# Side-chain edits in a minibinder against GreB

The target is transcription elongation factor GreB from Cytophagales.

Target sequence, which may be one domain of the protein: MSRAFVKEDNAGEPPIIPQRPALPPGATNYITPQGLTQLKEELALLEAERAQTEANHEDEANRTRQLTILNAQLSALTQRLASARVIDPQTQPSDEVRFGATVELQTISGGKKNMKRLLTIVGVDEASIMENKIAFVAPLARAVIGAKVGQTVLLQMGKVAETVKVASVTYKR

Starting binder sequence: SSLREILFEFAMEWLKEFPPNGGTPREGAKEMLRPWLEEFGMPNISERLRRRFERIAEEAYREALAEYLEEQRRRQ

Backbone model:
């Protein structure tokens, strides 16, 4: 984003701090082993970026703004790491949808019949629609958690309803 | 199935429940995307990511709209 021609009241405004995906109050912060590694890698990157920003005095207002953002991000990430409870997918039941499952859903009605899609149930910090990863707290995940292979599940998205079958459940080695 | 394919099939079902009402396809796709993101637990995503999903949703919605209108013509 270029601010080259903004002449405004933006000078000195508090920065907008990116928020981490929400963990509902009282929910256990489950995370996969891969997710924990990713958070640790993110921590290292943010700490490196903070060190570079601390050392750069070319623009003190920008430096202060960036440090405020980075410190808030590091604080939130550190809290997530401190509360993380790692669940190894290989310890989960093989025929039931639980945290860490990769679930194959097959449309029965309310969509393209027999269309299949994969969803992997992960921690809140690991969610990625582009990678078919959904947080265990999301409505779609809660609708399928507890289902066994062969079970039918109703997915309700407002007034649009889809019935799917749990075609397979696998857990990453 | 790709995200675009998933959103196309959702749009086909969406249009049965919410037929075109005179708004633009872009506006219709945004209305469709909101409850879809809520089911995935992502109602509040970054503006950069939201714009990306809106582009994909609009492409899927426009294709679904074309199919919807053709089906309406065949049923007359």
């Amino acid at each position: 984003m270029s601010r080259a021609f903004v002449k405004e009241d933006n000078a000195g405004e508090p920065p907008i701090i990116p928020q981490r995906p929400a963990l509902p109050p009282g929910a256990t912060n489950y995370i996969t082993p891969q997710g924990l590694t990713q958070l640790k890698e993110e921590l290292a990157l943010l700490e490196a970026e903070r060190a570079q920003t601390e050392a750069n005095h070319e623009d003190e207002a920008n430096r202060t703004r960036q440090l405020t953002i980075l410190n808030a991000q590091l604080s939130a990430l550190t809290q997530r790491l401190a509360s993380a409870r790692v669940i190894d997918p290989q310890t989960q039941p093989s025929d039931e949808v639980r945290f860490g499952a990769t679930v194959e859903l097959q449309t029965i009605s309310g969509g393209k019949k027999n269309m299949k899609r994969l969803l992997t149930i992960v921690g809140v910090d690991e969610a990625s629609i582009m990678e078919n990863k959904i947080a265990f707290v999301a409505p779609l995940a809660r609708a399928v958690i507890g289902a066994k292979v062969g079970q039918t599940v109703l997915l309700q998205m407002g007034k649009v309803a889809e019935t799917v079958k749990v075609a397979s459940v696998t857990y990453k080695r | 199935s790709s995200l675009r394919e998933i959103l196309f099939e959702f749009a086909m079902e969406w249009l049965k429940e919410f037929p075109p009402n005179g708004g633009t396809p872009r506006e219709g796709a945004k209305e469709m995307l909101r409850p879809w993101l809520e089911e995935f637990g992502m109602p509040n995503i970054s503006e950069r990511l939201r714009r990306r999903f809106e582009r994909i949703a609009e492409e899927a919605y426009r294709e679904a709209l074309a199919e919807y209108l053709e089906e309406q013509r065949r049923r007359q």

All structures and binding outcomes here are computed, not measured.

## Positions on the binder's first two helices

In round 1, changing the binder's glutamate 38 to tryptophan is predicted to be strongly unfavorable for binding. Glu38, on helix 2, only grazes the target's Pro139, yet with a large aromatic group in its place the binder has no reliable modelled position on the target. So slight a contact does not explain the loss.

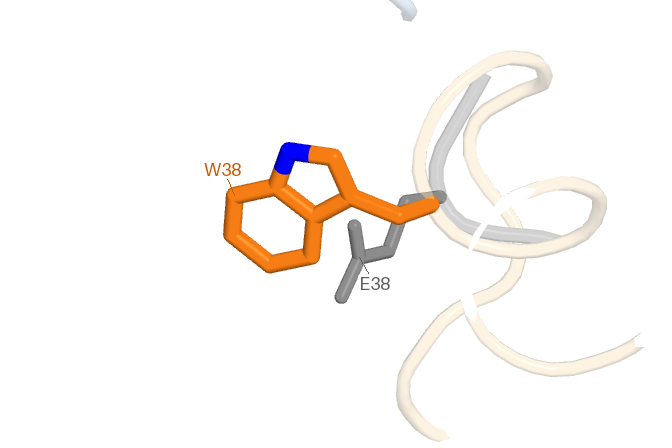
Glutamate 38 to tryptophan is overlaid on the earlier pose, with the old side chain gray and the new one orange; target residues, blue in close-ups, are too distant to appear. Each close-up shows one of several predicted models, with close polar atoms joined by dashes; the text follows the consensus of the predictions, so the two can differ.

When round 2 introduces glutamate 38 to isoleucine, the predicted complex is much weaker. Again no dependable arrangement emerges. Two hydrophobic replacements of different shape fare alike, which suggests that the charge or polarity of Glu38 matters more than its brush with the target's Pro139.

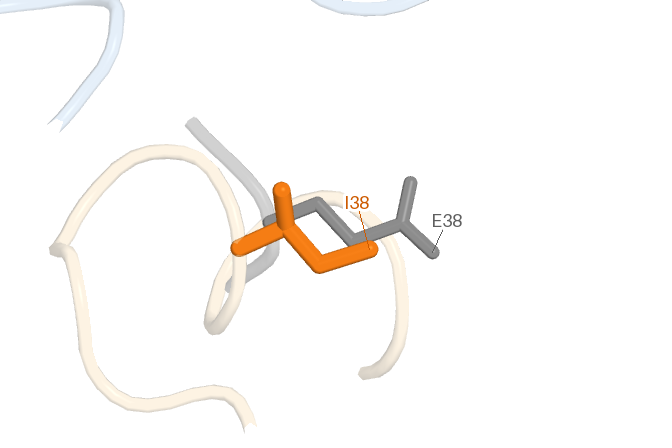
Glutamate 38 to isoleucine, with no target residue near enough to draw.

In round 3, glutamate 9 to aspartate, placed in the running best, shifts predicted binding sharply for the worse. Glu9, on helix 1, lies against the target's Lys112 and Met115, whereas the variant cannot be placed with confidence. Aspartate keeps the charge but is one methylene shorter, so reach may matter, as may its lower tendency to form a helix.

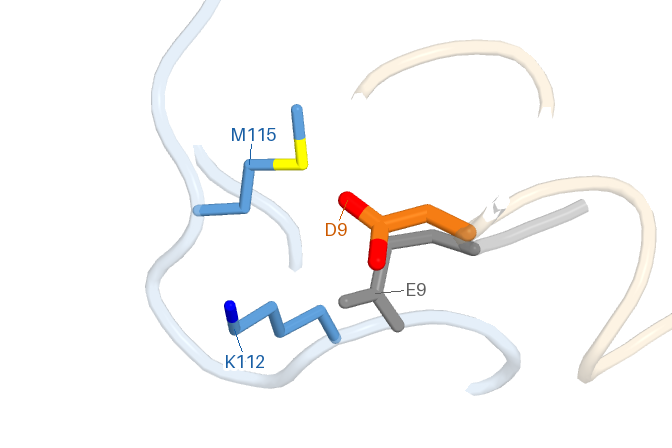
Glutamate 9 to aspartate, with target Lys112 and Met115.

Round 4 changes glutamate 5 to tryptophan, and predicted affinity is greatly diminished versus the running best. Glu5, on helix 1, has only a glancing contact with the target's Met115. An indole ring could in principle pack against methionine, but the variant settles into no clear binding mode, and the contacts leave the cause open.

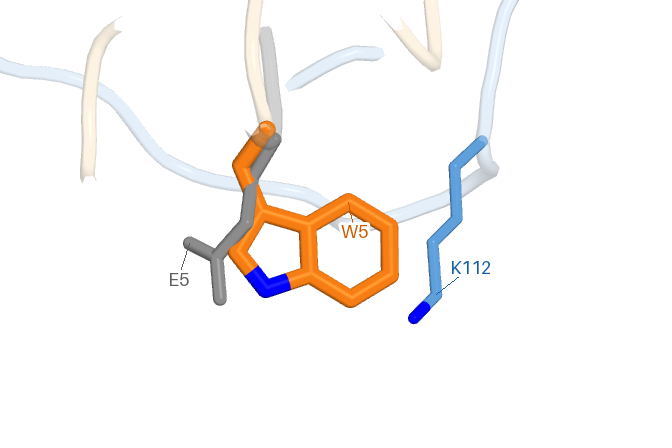
Glutamate 5 to tryptophan, overlaid on the earlier pose, with target Lys112.

In round 5, glutamate 13 to histidine is computed to be highly unfavorable for binding. Glu13, on helix 1, rests against the target's loop at Gly110 and Gly111, and the histidine variant has no trustworthy fit. Glycines present mostly backbone, which a flexible acidic side chain may suit better than a ring does.

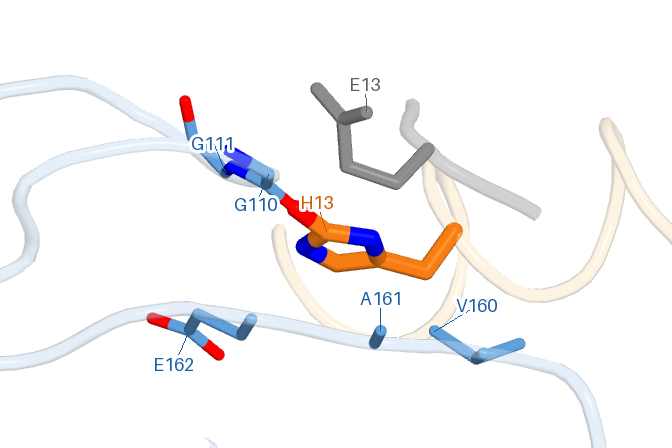
Glutamate 13 to histidine, with target Gly110, Gly111, Val160, Ala161 and Glu162.

When glutamate 9 to arginine is introduced in round 6, the modelled complex is far weaker. The packing against the target's Lys112 and Met115 gives way to an uncertain placement. A positive charge beside that lysine is a plausible liability. Taken with the aspartate result, this suggests that position 9 needs both the length and the charge of glutamate.

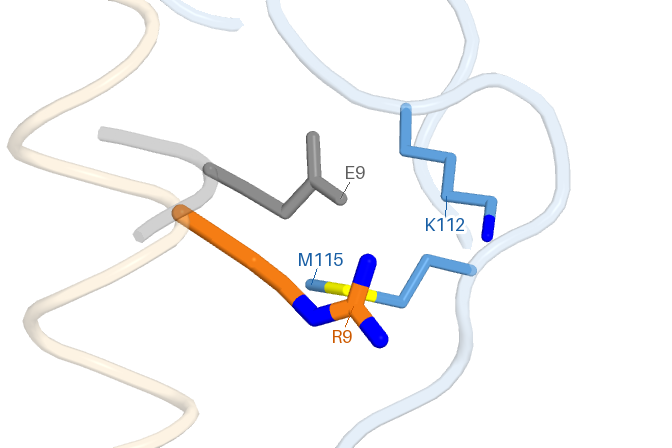
Glutamate 9 to arginine, with target Lys112 and Met115.

## The surface around the target's Ile129

In round 7, leucine 37 to tyrosine moves computed binding far in the unfavorable direction, so the starting design remains the running best. Leu37, on helix 2, scarcely reaches the target's Ile129, and the variant yields no convincing complex. The larger, more polar ring may disturb the binder's own packing, although the contacts cannot establish this.

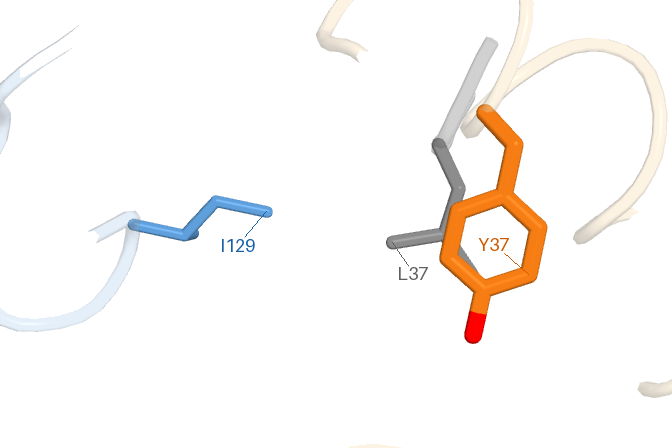
Leucine 37 to tyrosine, overlaid on the earlier pose, with target Ile129.

Round 8 changes phenylalanine 40 to methionine, and predicted affinity improves over the running best. From helix 2, both side chains pack against the target's Ile129, Ile134 and Leu140. Since the partners are unchanged, the gain may lie in the fit: methionine is hydrophobic but flexible, and can adapt to branched aliphatic neighbors more readily than a rigid ring. Met40 is carried forward.

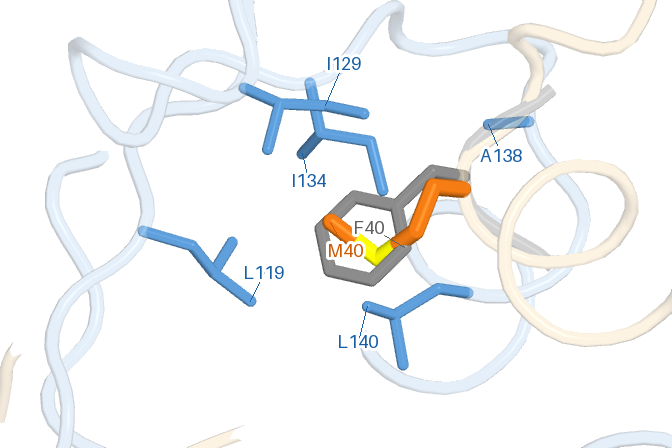
Phenylalanine 40 to methionine, with target Leu119, Ile129, Ile134, Ala138 and Leu140.

## Near the target's Lys112 and Lys159 loops

In round 9, glutamate 9 to aspartate, now alongside Met40, is predicted to be very unfavorable for binding. Asp9 keeps the contact with the target's Met115 and trades packing on Lys112 for a hydrogen bond to its backbone, while the binder's Glu13 gains contact with target Val160. However, Asp9 also sits close to the target's Glu162, and repulsion between the acids may contribute to the loss. A new hydrogen bond need not improve a design.

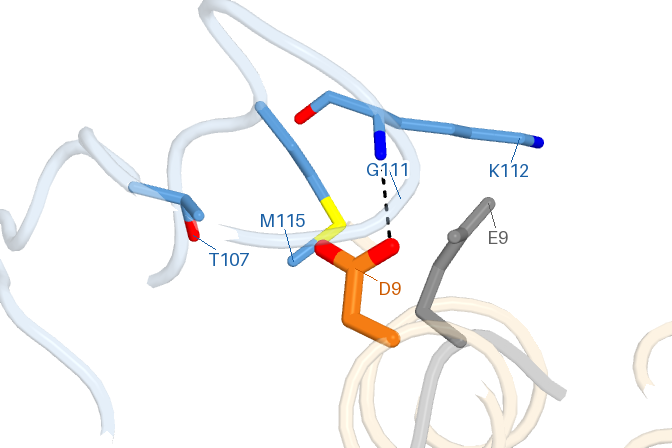
Glutamate 9 to aspartate, with target Thr107, Gly111, Lys112 and Met115.

When round 10 introduces proline 35 to asparagine, the complex is expected to be much weaker. Pro35, on helix 2, makes no consistent contact with the target, and the variant's position is unresolved. Proline restricts the backbone, so it may help to set the local shape that presents the neighboring binder residues.

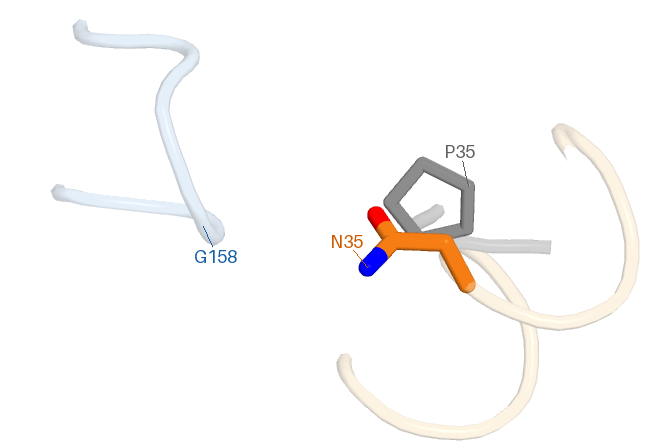
Proline 35 to asparagine, with target Gly158.

In round 11, phenylalanine 18 to valine, placed in the running best, shifts predicted binding favorably. Phe18, in the loop after helix 1, leans on the target's Lys159, which valine hardly reaches. Elsewhere, the binder's Glu5 gains packing on target Met115, and its Glu13 and Trp14 on target Val160. The benefit may therefore be indirect, through a small change in how helix 1 sits. Val18 is carried forward with Met40.

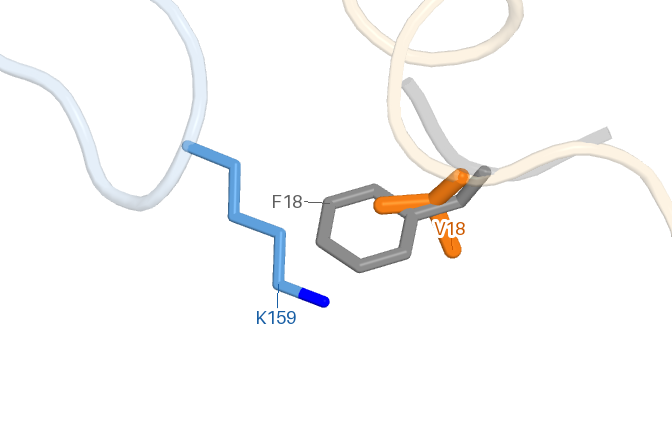
Phenylalanine 18 to valine, with target Lys159.

Round 12 changes valine 18 to tyrosine, and the predicted affinity of the running best is roughly retained. Tyr18 packs against the target's Lys159 and hydrogen bonds to its backbone, and the binder's Glu17 reaches target Val160. In exchange, the binder's Glu5, Glu13 and Pro35 lose their packing on target Met115, Val160 and Gly158, respectively. These changes seem to cancel, so small size alone is not what position 18 requires. Val18 stays.

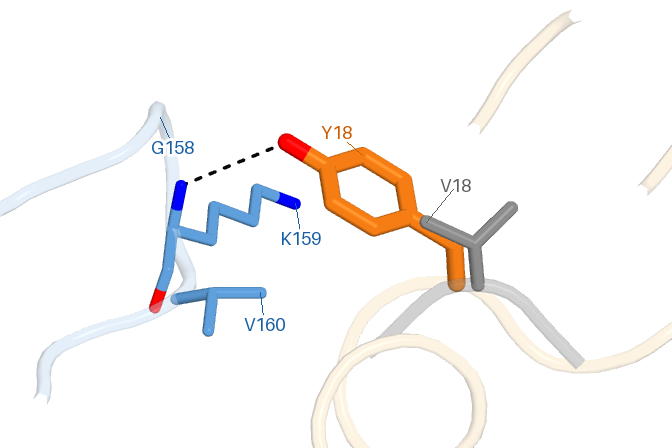
Valine 18 to tyrosine, with target Gly158, Lys159 and Val160.

## Helices 2 and 3 beside the target's Leu140 and Met130

In round 13, glutamate 39 to phenylalanine is predicted to be favorable for binding. Glu39, on helix 2, lies against the target's Pro139, Gln156 and Met157, and its backbone hydrogen bonds to that of Leu140. Phe39 preserves all of this and adds packing on the target's Leu140 and Leu155.

This largely nonpolar site probably suits an aromatic ring better than a carboxylate, which is costly to take out of water. The gain comes even though the binder's Leu3, Pro35 and Met40 lose contact with target Ile129, Gly158 and Ile134, respectively. Phe39 joins the running best.

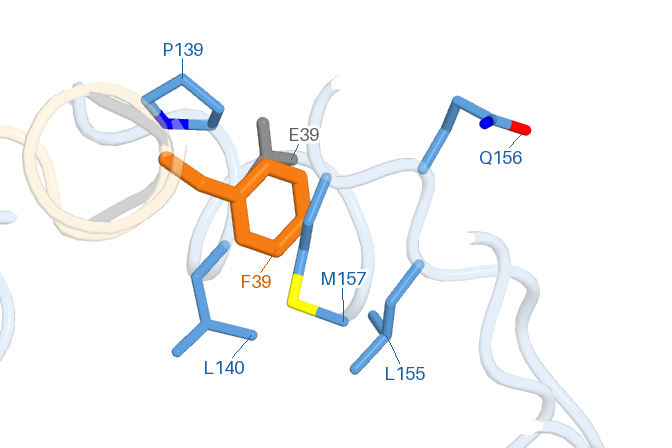
Glutamate 39 to phenylalanine, with target Pro139, Leu140, Leu155, Gln156 and Met157.

When arginine 52 to isoleucine is introduced in round 14, the modelled complex is about as tight as before. Arg52, on helix 3, just brushes the target's Met130, and the shorter isoleucine makes no lasting contact. There is apparently little to lose here, and a hydrophobic group that falls short of the target adds no packing against it. Arg52 stays.

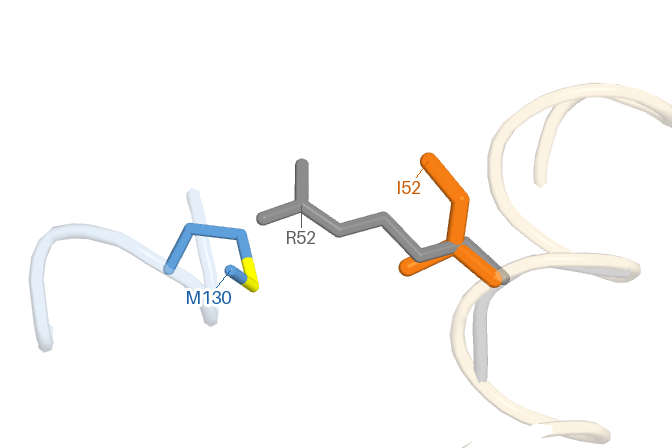
Arginine 52 to isoleucine, with target Met130.

## Contacts along helices 1 and 3

In round 15, glutamate 13 to glycine leaves predicted binding about where it was. Removing the side chain gives up the packing on the target's Gly110 and Gly111 and leaves only a faint contact with Val160. Meanwhile, the binder's Glu9 gains a hydrogen bond to the backbone of target Lys112, which may compensate. The earlier histidine penalty could thus reflect the added ring more than the missing acid, although that edit is made in a different background. Glu13 is kept.

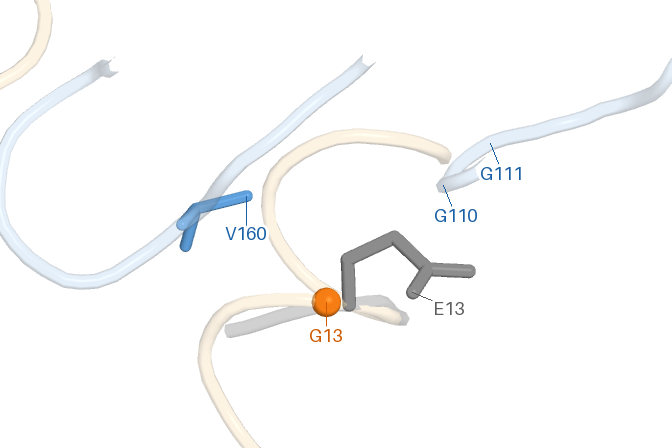
Glutamate 13 to glycine, with target Gly110, Gly111 and Val160.

Round 16 changes phenylalanine 53 to tyrosine, and computed affinity is essentially retained. Either ring on helix 3 rests on the target's Ile129 and Met130, and with tyrosine the binder's Leu3 regains contact with target Ile129. The shared ring appears to do the work, with little effect from the hydroxyl. Phe53 remains.

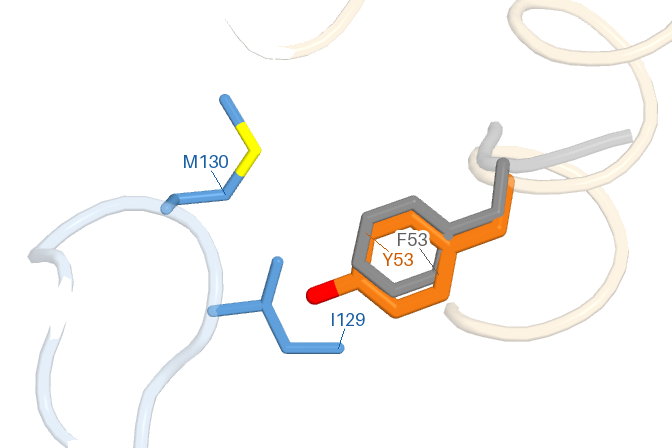
Phenylalanine 53 to tyrosine, with target Ile129 and Met130.

In round 17, glutamate 17 to glutamine is predicted to be about neutral for binding. Both side chains extend from helix 1 to lie against the target's Lys159. Glutamine has nearly the same shape without the charge, so this contact probably depends more on packing than on electrostatic attraction. Glu17 is kept.

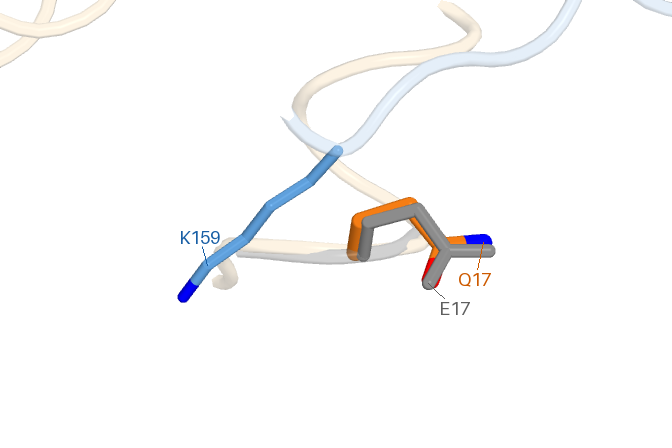
Glutamate 17 to glutamine, with target Lys159.

## The interface as a whole

The overall best design combines phenylalanine 18 to valine, glutamate 39 to phenylalanine and phenylalanine 40 to methionine. It is predicted to bind far better than the start, and its interface is modelled with confidence.

Its sequence is: SSLREILFEFAMEWLKEVPPNGGTPREGAKEMLRPWLEFMGMPNISERLRRRFERIAEEAYREALAEYLEEQRRRQ

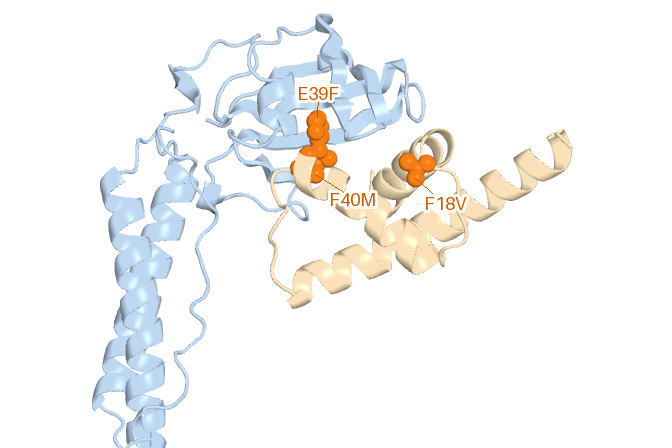
The whole complex, with the target pale blue, the binder pale orange and the side chains that differ from the start as orange spheres.

The predictions favor a binder that covers the target's nonpolar surface with well-fitted hydrophobic side chains. On helix 2, this means phenylalanine at 39, set among the target's Pro139, Leu140, Leu155, Gln156 and Met157 with its backbone hydrogen bond intact, and flexible methionine at 40, against target Ile129 and Leu140. The binder's Trp36 and Met42 also cover target Ile129, and its Leu3 meets target Met130, although none of these is varied. Either phenylalanine or tyrosine at 53 spans both of those target residues.

Along helix 1, the predictions favor glutamate at 9, beside the target's Lys112 and Met115. The binder's Phe10 and Trp14 supply aromatic packing on target Val160, and Ser1, just before the helix, hydrogen bonds to the backbone of target Lys116. Binder position 13 tolerates glycine and 17 tolerates glutamine, while loop position 18 does better with valine than phenylalanine and about equally well with valine or tyrosine.

The binder edits to avoid, by these predictions, are aspartate or arginine at 9, histidine at 13, tryptophan at 5, asparagine at 35, tyrosine at 37, and tryptophan or isoleucine at 38. Several of these replace residues that hardly meet the target, so sparse contact alone does not mean that a position is free to change.